Mutating a minibinder against a DUF2116 family Zn-ribbon protein

The target was a DUF2116 family Zn-ribbon domain-containing protein from Chitinophagaceae.

Target sequence: MDMVNGNRYCRTCNKLLRGRTDKKYCDDQCRNSFNNQLRAERNTPVRNINNWLLKNRRILEQVFIQTKEVSVISRSRLEQMGFRFKYHTHSFTNKKGNTYYYCYEYGYLLLENNCCLIVKSRELEGTAGIL

Starting binder: QNRMEKEIKELYKNSPEFRKFYKKVRKQVYKIFSGKSSERIDYLVQEILIAIFEMYEDGDPELAEQIMFNQ

Backbone model:
Amino acid sequence: MDMVNGNRYCRTCNKLLRGRTDKKYCDDQCRNSFNNQLRAERNTPVRNINNWLLKNRRILEQVFIQTKEVSVISRSRLEQMGFRFKYHTHSFTNKKGNTYYYCYEYGYLLLENNCCLIVKSRELEGTAGIL
Amino acid sequence: QNRMEKEIKELYKNSPEFRKFYKKVRKQVYKIFSGKSSERIDYLVQEILIAIFEMYEDGDPELAEQIMFNQ
Repeated sequence: MDMVNGNRYCRTCNKLLRGRTDKKYCDDQCRNSFNNQLRAERNTPVRNINNWLLKNRRILEQVFIQTKEVSVISRSRLEQMGFRFKYHTHSFTNKKGNTYYYCYEYGYLLLENNCCLIVKSRELEGTAGIL
Repeated sequence: QNRMEKEIKELYKNSPEFRKFYKKVRKQVYKIFSGKSSERIDYLVQEILIAIFEMYEDGDPELAEQIMFNQ
């Protein structure tokens, strides 16, 4: 409700509105700007989670590419790189009860002694490169 | 798992290729966990190799092979 002292004001630029009582914006440009801002605010939590997923993916990729024989790293080192164990896209638990956590095509398995084995799934390789 | 531990020990005994791979993995683990005893390092290497063999058993042999031989 954009009424002050019986006057109505544009939701975007706060200029005084004249004409129809149901008018909410000066013009289409103001209406579009307001709706774009509202959409951006609604998407903030999604964007934040996606940013952490992308950062995690990059960290796992860095470890995977730089490792010669097996992609092994300590939990502490991953944390130092900024890795957030809370954020993953999916997980897979094998028949032995071991759970692999993935950020798109890169994942990890936590072993004993805070040792992490980094893995890559070939099924998602092309898709995750867009994000 | 005692069965896979025995299999790894037999492979180490009988396969020069596996011994070479084991020693390379051990070198990596030692650099990462250099404060650990030799026994602890070998335990970690075994744990890694068991995880790789379990991936192979679960029907993802390409991933396991990529990890072990295609670096």

Every structure and outcome here reflects how a computational model saw the interface, and none was measured at the bench.

The first step, p.Ala51Ile, enlarged a residue on the binder's third helix that only grazed target Tyr100, Leu109, Leu111 and Leu117. Predicted affinity fell, and the starting design remained the baseline. The mutant could not be placed reliably on the target, so no contacts explained the loss.

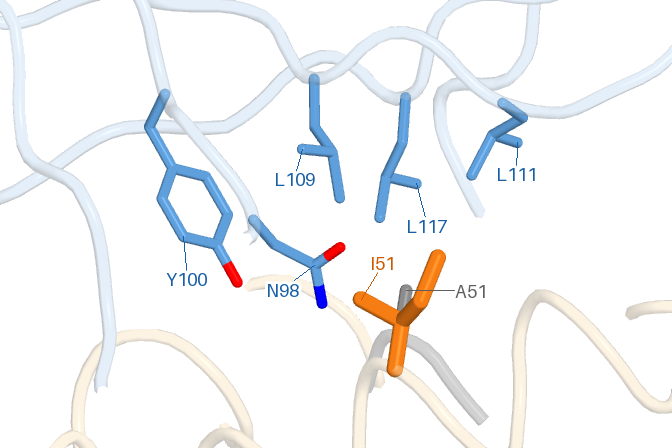
The p.Ala51Ile site, with the old side chain gray, the new one orange, and target residues including Tyr100, Leu109 and Leu111 blue. The close-ups each come from a single predicted structure, whose polar contacts are dashed; the text goes by what most predictions agree on, which may be fewer bonds.

Step two combined p.Phe33Ser, p.Tyr43Arg and p.Glu54Tyr. Phe33 had rested on target Ser74 and Cys115, Tyr43 had hydrogen-bonded to target Glu112, and Glu54 had met target Lys96 and Asn98. The set was predicted to be neutral and was dropped. Ser33 lost contact, Arg43 hardly reached Glu112, and Tyr54 kept only Lys96. Extra packing by binder Phe21 and Ile32 may have compensated.

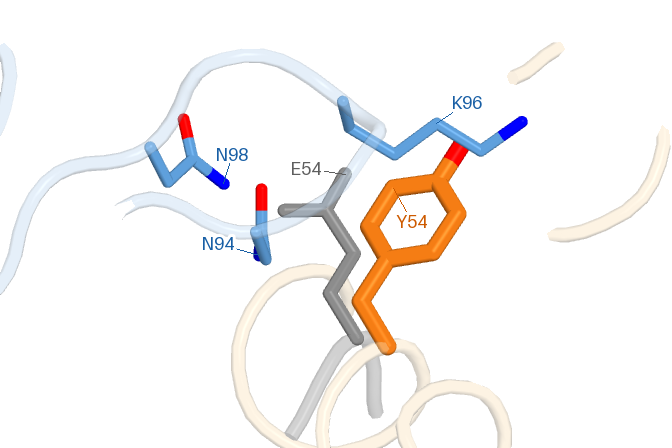
The p.Glu54Tyr mutation beside target Asn94, Lys96 and Asn98.

Next came p.Ile32Val, p.Glu47Gln and p.Asp58Glu, at residues contacting target Val72, Glu112 and Asn94, respectively. This design ranked higher and became the baseline. Val32 settled against target Ile73 and Ser74, Gln47 brushed target Leu111, and the longer Glu58 reached a hydrogen bond with the backbone of target Lys95. Removing a negative charge beside Glu112 plausibly relieved repulsion, though no mutation was tested alone.

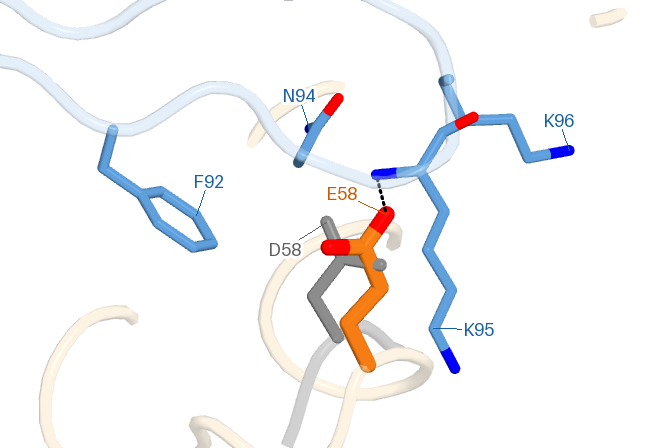
The p.Asp58Glu mutation near target Asn94, Lys95 and Lys96.

Step four introduced p.Phe33Tyr and p.Leu44Asp, where Phe33 lay against target Ser74 and Cys115, and Leu44 against target Asn113. Predicted affinity fell sharply, and both were discarded. Tyr33 hydrogen-bonded to the backbone of Asn113 and Cys115, and Asp44 to Asn113. Those bonds probably did not repay the cost of stripping water from polar groups, especially a carboxylate.

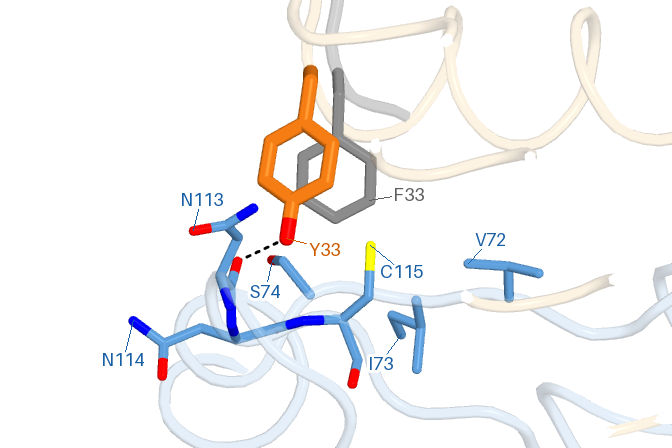
The p.Phe33Tyr mutation among target Ser74, Asn113 and Cys115.

Step five made p.Gln28Phe, p.Asn70Gln and p.Gln71His. Gln28 had hydrogen-bonded to the backbone of target Glu69 and Val70, while in the binder's tail Asn70 touched target Phe64 and Gln71 lay along target Thr67 to Glu69. The variant scored far below the baseline and was set aside. No trustworthy pose emerged, leaving the cause open, although a phenyl ring cannot replace glutamine's hydrogen bonds.

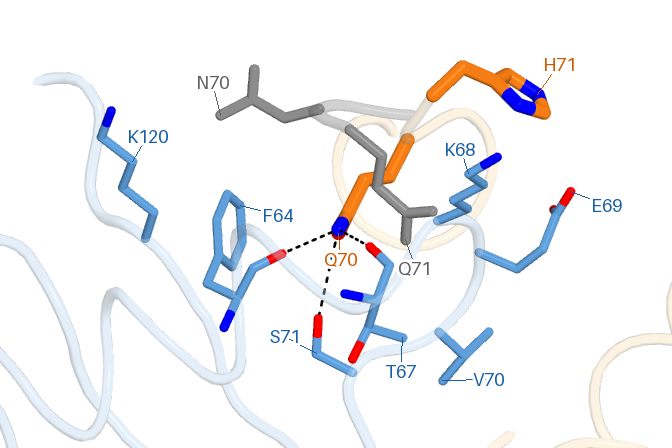
The p.Asn70Gln and p.Gln71His mutations near target Phe64, Lys68 and Glu69.

In step six, p.Met55Leu altered a third-helix residue resting on target Tyr100. Predicted affinity rose, and the mutation was kept. Leu55 held the same contact, while binder Gln66 gained a hydrogen bond to the backbone of target Lys120 and binder Gln28 lost one to target Val70. Being less flexible than methionine, leucine may have cost less to immobilize against the ring.

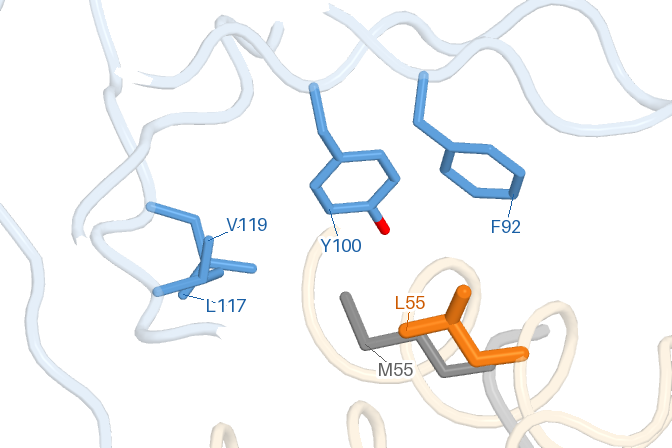
The p.Met55Leu mutation with target Phe92, Tyr100 and Val119.

Step seven brought p.Leu44Val, p.Ile67Trp and p.Met68Leu. Leu44 had contacted target Asn113, Ile67 had sat on target Leu117 and Val119, and Met68 had skimmed target Glu69 and Val70. The design ranked about level, so the baseline stood. Val44 added target Cys115, and Trp67 reached Glu69 and Val70 but left Val119. Binder Gln66 and Asn70 lost hydrogen bonds to the target backbone, perhaps cancelling the gains.

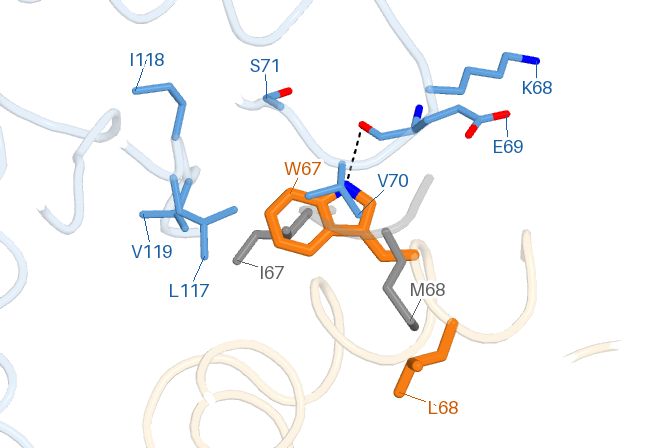
The p.Ile67Trp and p.Met68Leu mutations near target Glu69, Val70 and Leu117, with the old binder overlaid on the new pose.

Step eight paired p.Glu54Leu with p.Asn70Tyr. Glu54 had hydrogen-bonded to target Asn98, and Asn70 to the backbone of target Phe64 and Thr67. The pair heavily underperformed in silico and was rejected. Leu54 retained only packing against target Lys96, and Tyr70 scarcely met target Lys68. Since the Asn98 bond had also vanished in the neutral second step, the loosened tail seemed the likelier cause.

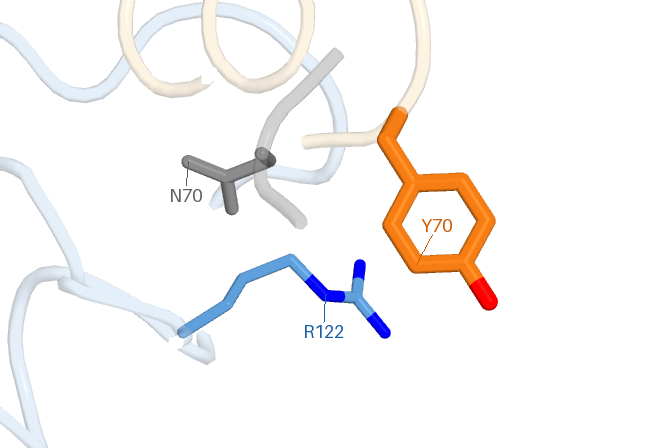
The p.Asn70Tyr mutation and target Arg122, with the old binder superimposed on the new pose.

Then came p.Lys27Arg, at a position without lasting target contact, and p.Tyr43Arg, replacing the tyrosine hydrogen-bonded to target Glu112. Together they scored above the baseline and were carried forward. Arg27 stayed uninvolved, but Arg43 formed a salt bridge with Glu112, which binder Leu44 and Gln47 also engaged. Charge complementarity was a plausible reason, though it depended on context: the same arginine had made no bridge in step two.

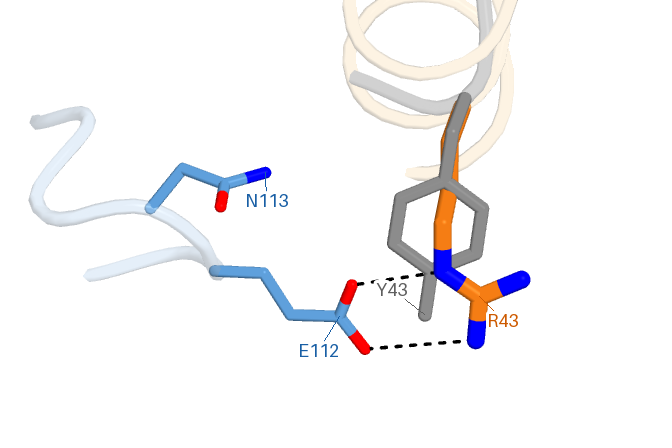
The p.Tyr43Arg mutation beside target Glu112 and Asn113.

Step ten tested p.Phe33Leu and p.Gln66Ser. Phe33 still touched target Ser74 and Cys115, and Gln66 contacted target Val119 and Lys120. The pair was predicted to be beneficial and joined the baseline. Leu33 nestled against target Asn113 and Cys115, Ser66 preserved the hydrogen bond to the Lys120 backbone, and binder Phe21, Val25 and Gln28 gained packing against target Val70. The smaller side chains may have let the second helix seat better.

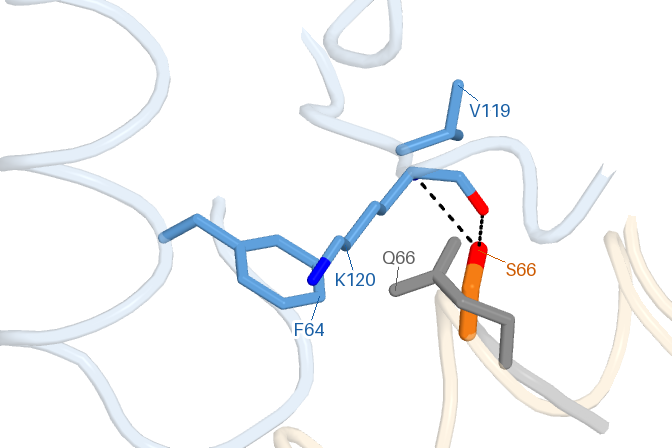
The p.Gln66Ser mutation with target Phe64, Val119 and Lys120.

Step eleven combined p.Gln28Arg, p.Ala51Ile and p.Glu62Asp. Gln28 had leaned on target Val70, Ala51 had grazed target Tyr100 and Leu109, and Glu62 had met target Arg122. Predicted affinity hardly moved, and none was kept. Arg28 shifted to target Thr67, Ile51 packed against Leu109, and Asp62 formed a salt bridge with Arg122. Losses elsewhere, including binder Ile48 against target Leu117, may have offset these gains.

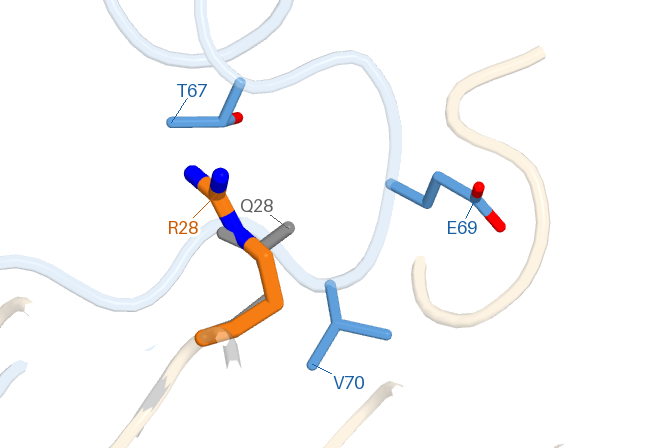
The p.Gln28Arg mutation near target Thr67, Glu69 and Val70.

In step twelve, p.Asn14Thr, at a site with no stable target contact, accompanied p.Ala51Ile, at the alanine bordering target Tyr100 and Leu109. The design scored level with the baseline, which was retained. Ile51 again met Leu109, while binder Leu33, Ile48 and Glu54 lost contacts with target Cys115, Leu117 and Asn94, respectively, suggesting an even trade.

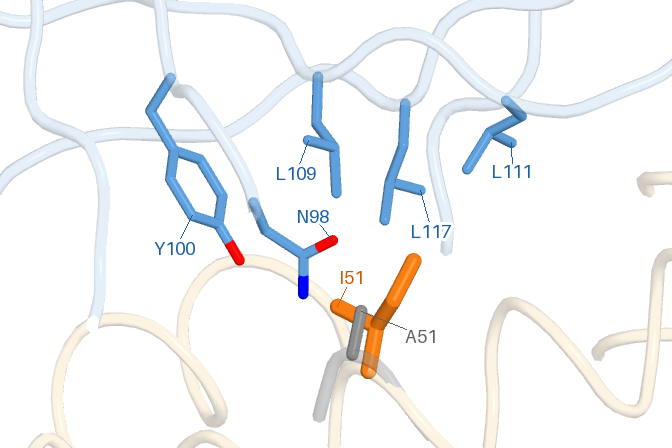
The p.Ala51Ile mutation among target Tyr100, Leu109 and Leu117.

Step thirteen joined p.Ala51Ile, at that same lightly engaged alanine, to p.Asp42Asn, at another residue lacking a target partner. This was also predicted to be neutral and was not adopted. Asn42 found no partner, and Ile51 gained target Leu109 with the same losses elsewhere. Even a salt bridge from binder Glu57 to target Lys96 brought no net advantage.

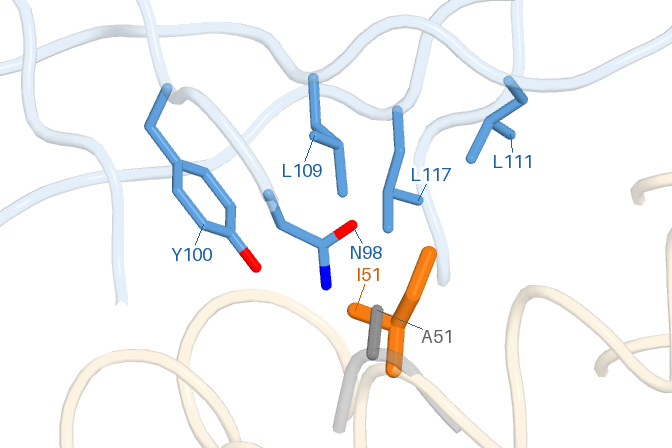
The p.Ala51Ile mutation with target Asn98, Tyr100 and Leu109.

Step fourteen made p.Leu63Lys and p.Phe69Leu. Leu63 had covered target Val119, whereas Phe69 only brushed target Phe64, Lys68, Glu69 and Arg122. The variant ranked far lower and was abandoned. Lys63 moved to target Phe92, Leu69 lay against target Phe64, Thr67 and Lys68, and binder Lys24 lost its salt bridge to Glu69. Putting a charge on a hydrophobic patch was the most likely liability.

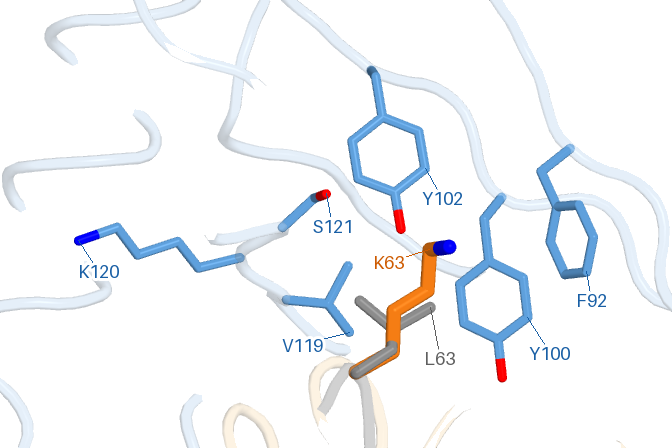
The p.Leu63Lys mutation near target Phe92, Tyr100 and Val119.

Step fifteen tried p.Leu44Trp and p.Glu58Met. Leu44 had fitted against target Leu111, Glu112 and Cys115, and Glu58 against target Asn94 and Lys95. Predicted affinity fell steeply, leaving the baseline unchanged. The pose was too uncertain to interpret, but tryptophan may have been too bulky, and methionine could not reproduce glutamate's hydrogen bond to the Lys95 backbone.

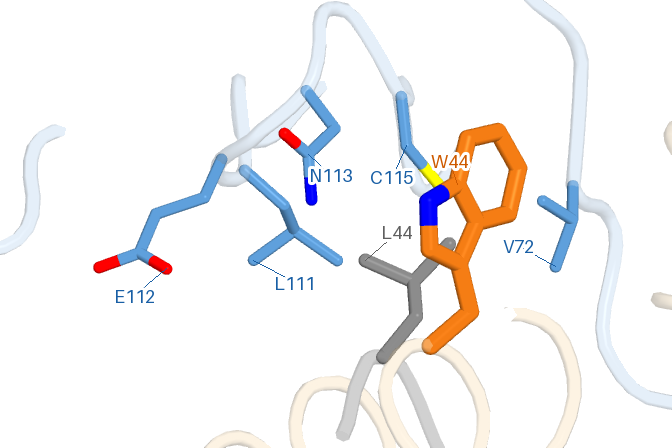
The p.Leu44Trp mutation beside target Leu111, Glu112 and Cys115.

Step sixteen combined p.Gln28Arg, p.Ala51Ile and p.Asp60Glu. Gln28 had rested on target Val70, Ala51 had skirted target Tyr100 and Leu109, and the loop residue Asp60 had no consistent partner. The set ranked alongside the baseline and was left out. Arg28 hydrogen-bonded to the backbone of target Glu69, Glu60 reached target Phe92, and Ile51 met Leu109. Binder Ile48 again left target Leu117, so extra bulk at binder position 51 seemed merely to redistribute contacts in this background.

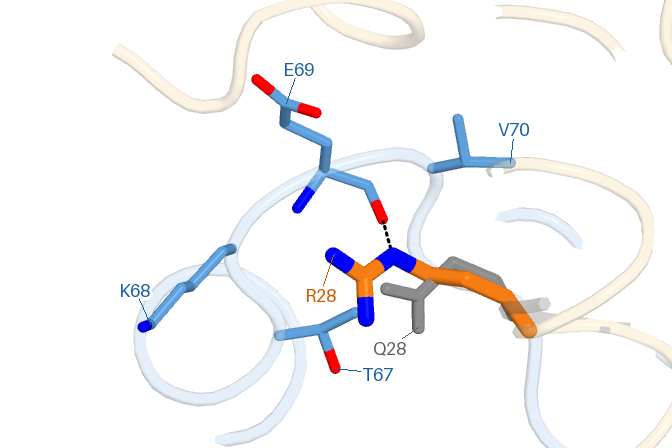
The p.Gln28Arg mutation with target Thr67, Lys68, Glu69 and Val70.

The best design overall came from step ten and ranked far higher than the start. It carried p.Lys27Arg, p.Ile32Val, p.Phe33Leu, p.Tyr43Arg, p.Glu47Gln, p.Met55Leu, p.Asp58Glu and p.Gln66Ser, and its interface was confidently predicted.

Final binder: QNRMEKEIKELYKNSPEFRKFYKKVRRQVYKVLSGKSSERIDRLVQQILIAIFELYEEGDPELAESIMFNQ

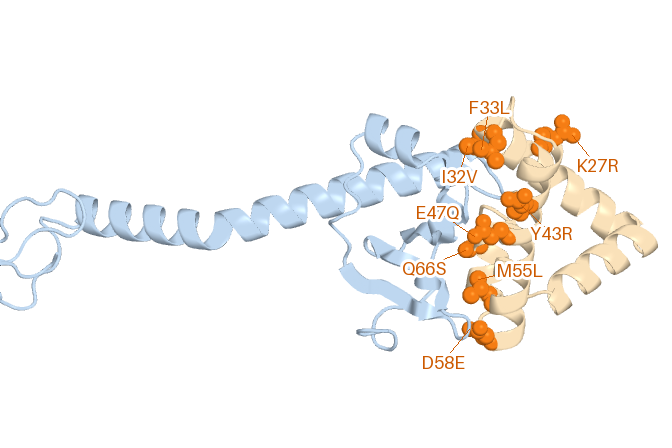
The final complex, with the target pale blue, the binder pale orange and the mutated side chains as orange spheres.

The predictions favored a binder that covered the target's strands with mostly mid-sized hydrophobic side chains. Binder Phe21, Val25 and Val32 lay over target Val70 to Ser74, binder Leu33, Leu44 and Ile48 over target Leu111, Cys115 and Leu117, and binder Leu55, Leu63 and Ile67 over target Tyr100 and Val119. Of the retained mutations, only p.Met55Leu was tested alone.

Around that core, they favored polar groups able to reach the target backbone, from binder Gln47, Glu58, Ser66 and Asn70, with binder Glu54 bonding to target Asn94 and Asn98. Near target Glu112, the preferred designs had a neutral residue at binder position 47 and arginine at 43, although that salt bridge was not evident in the final model.

They disfavored combinations that put charge at binder positions 44 or 63, or large aromatics at 28, 44 or 70, and gave no reason to replace binder Ala51 with isoleucine.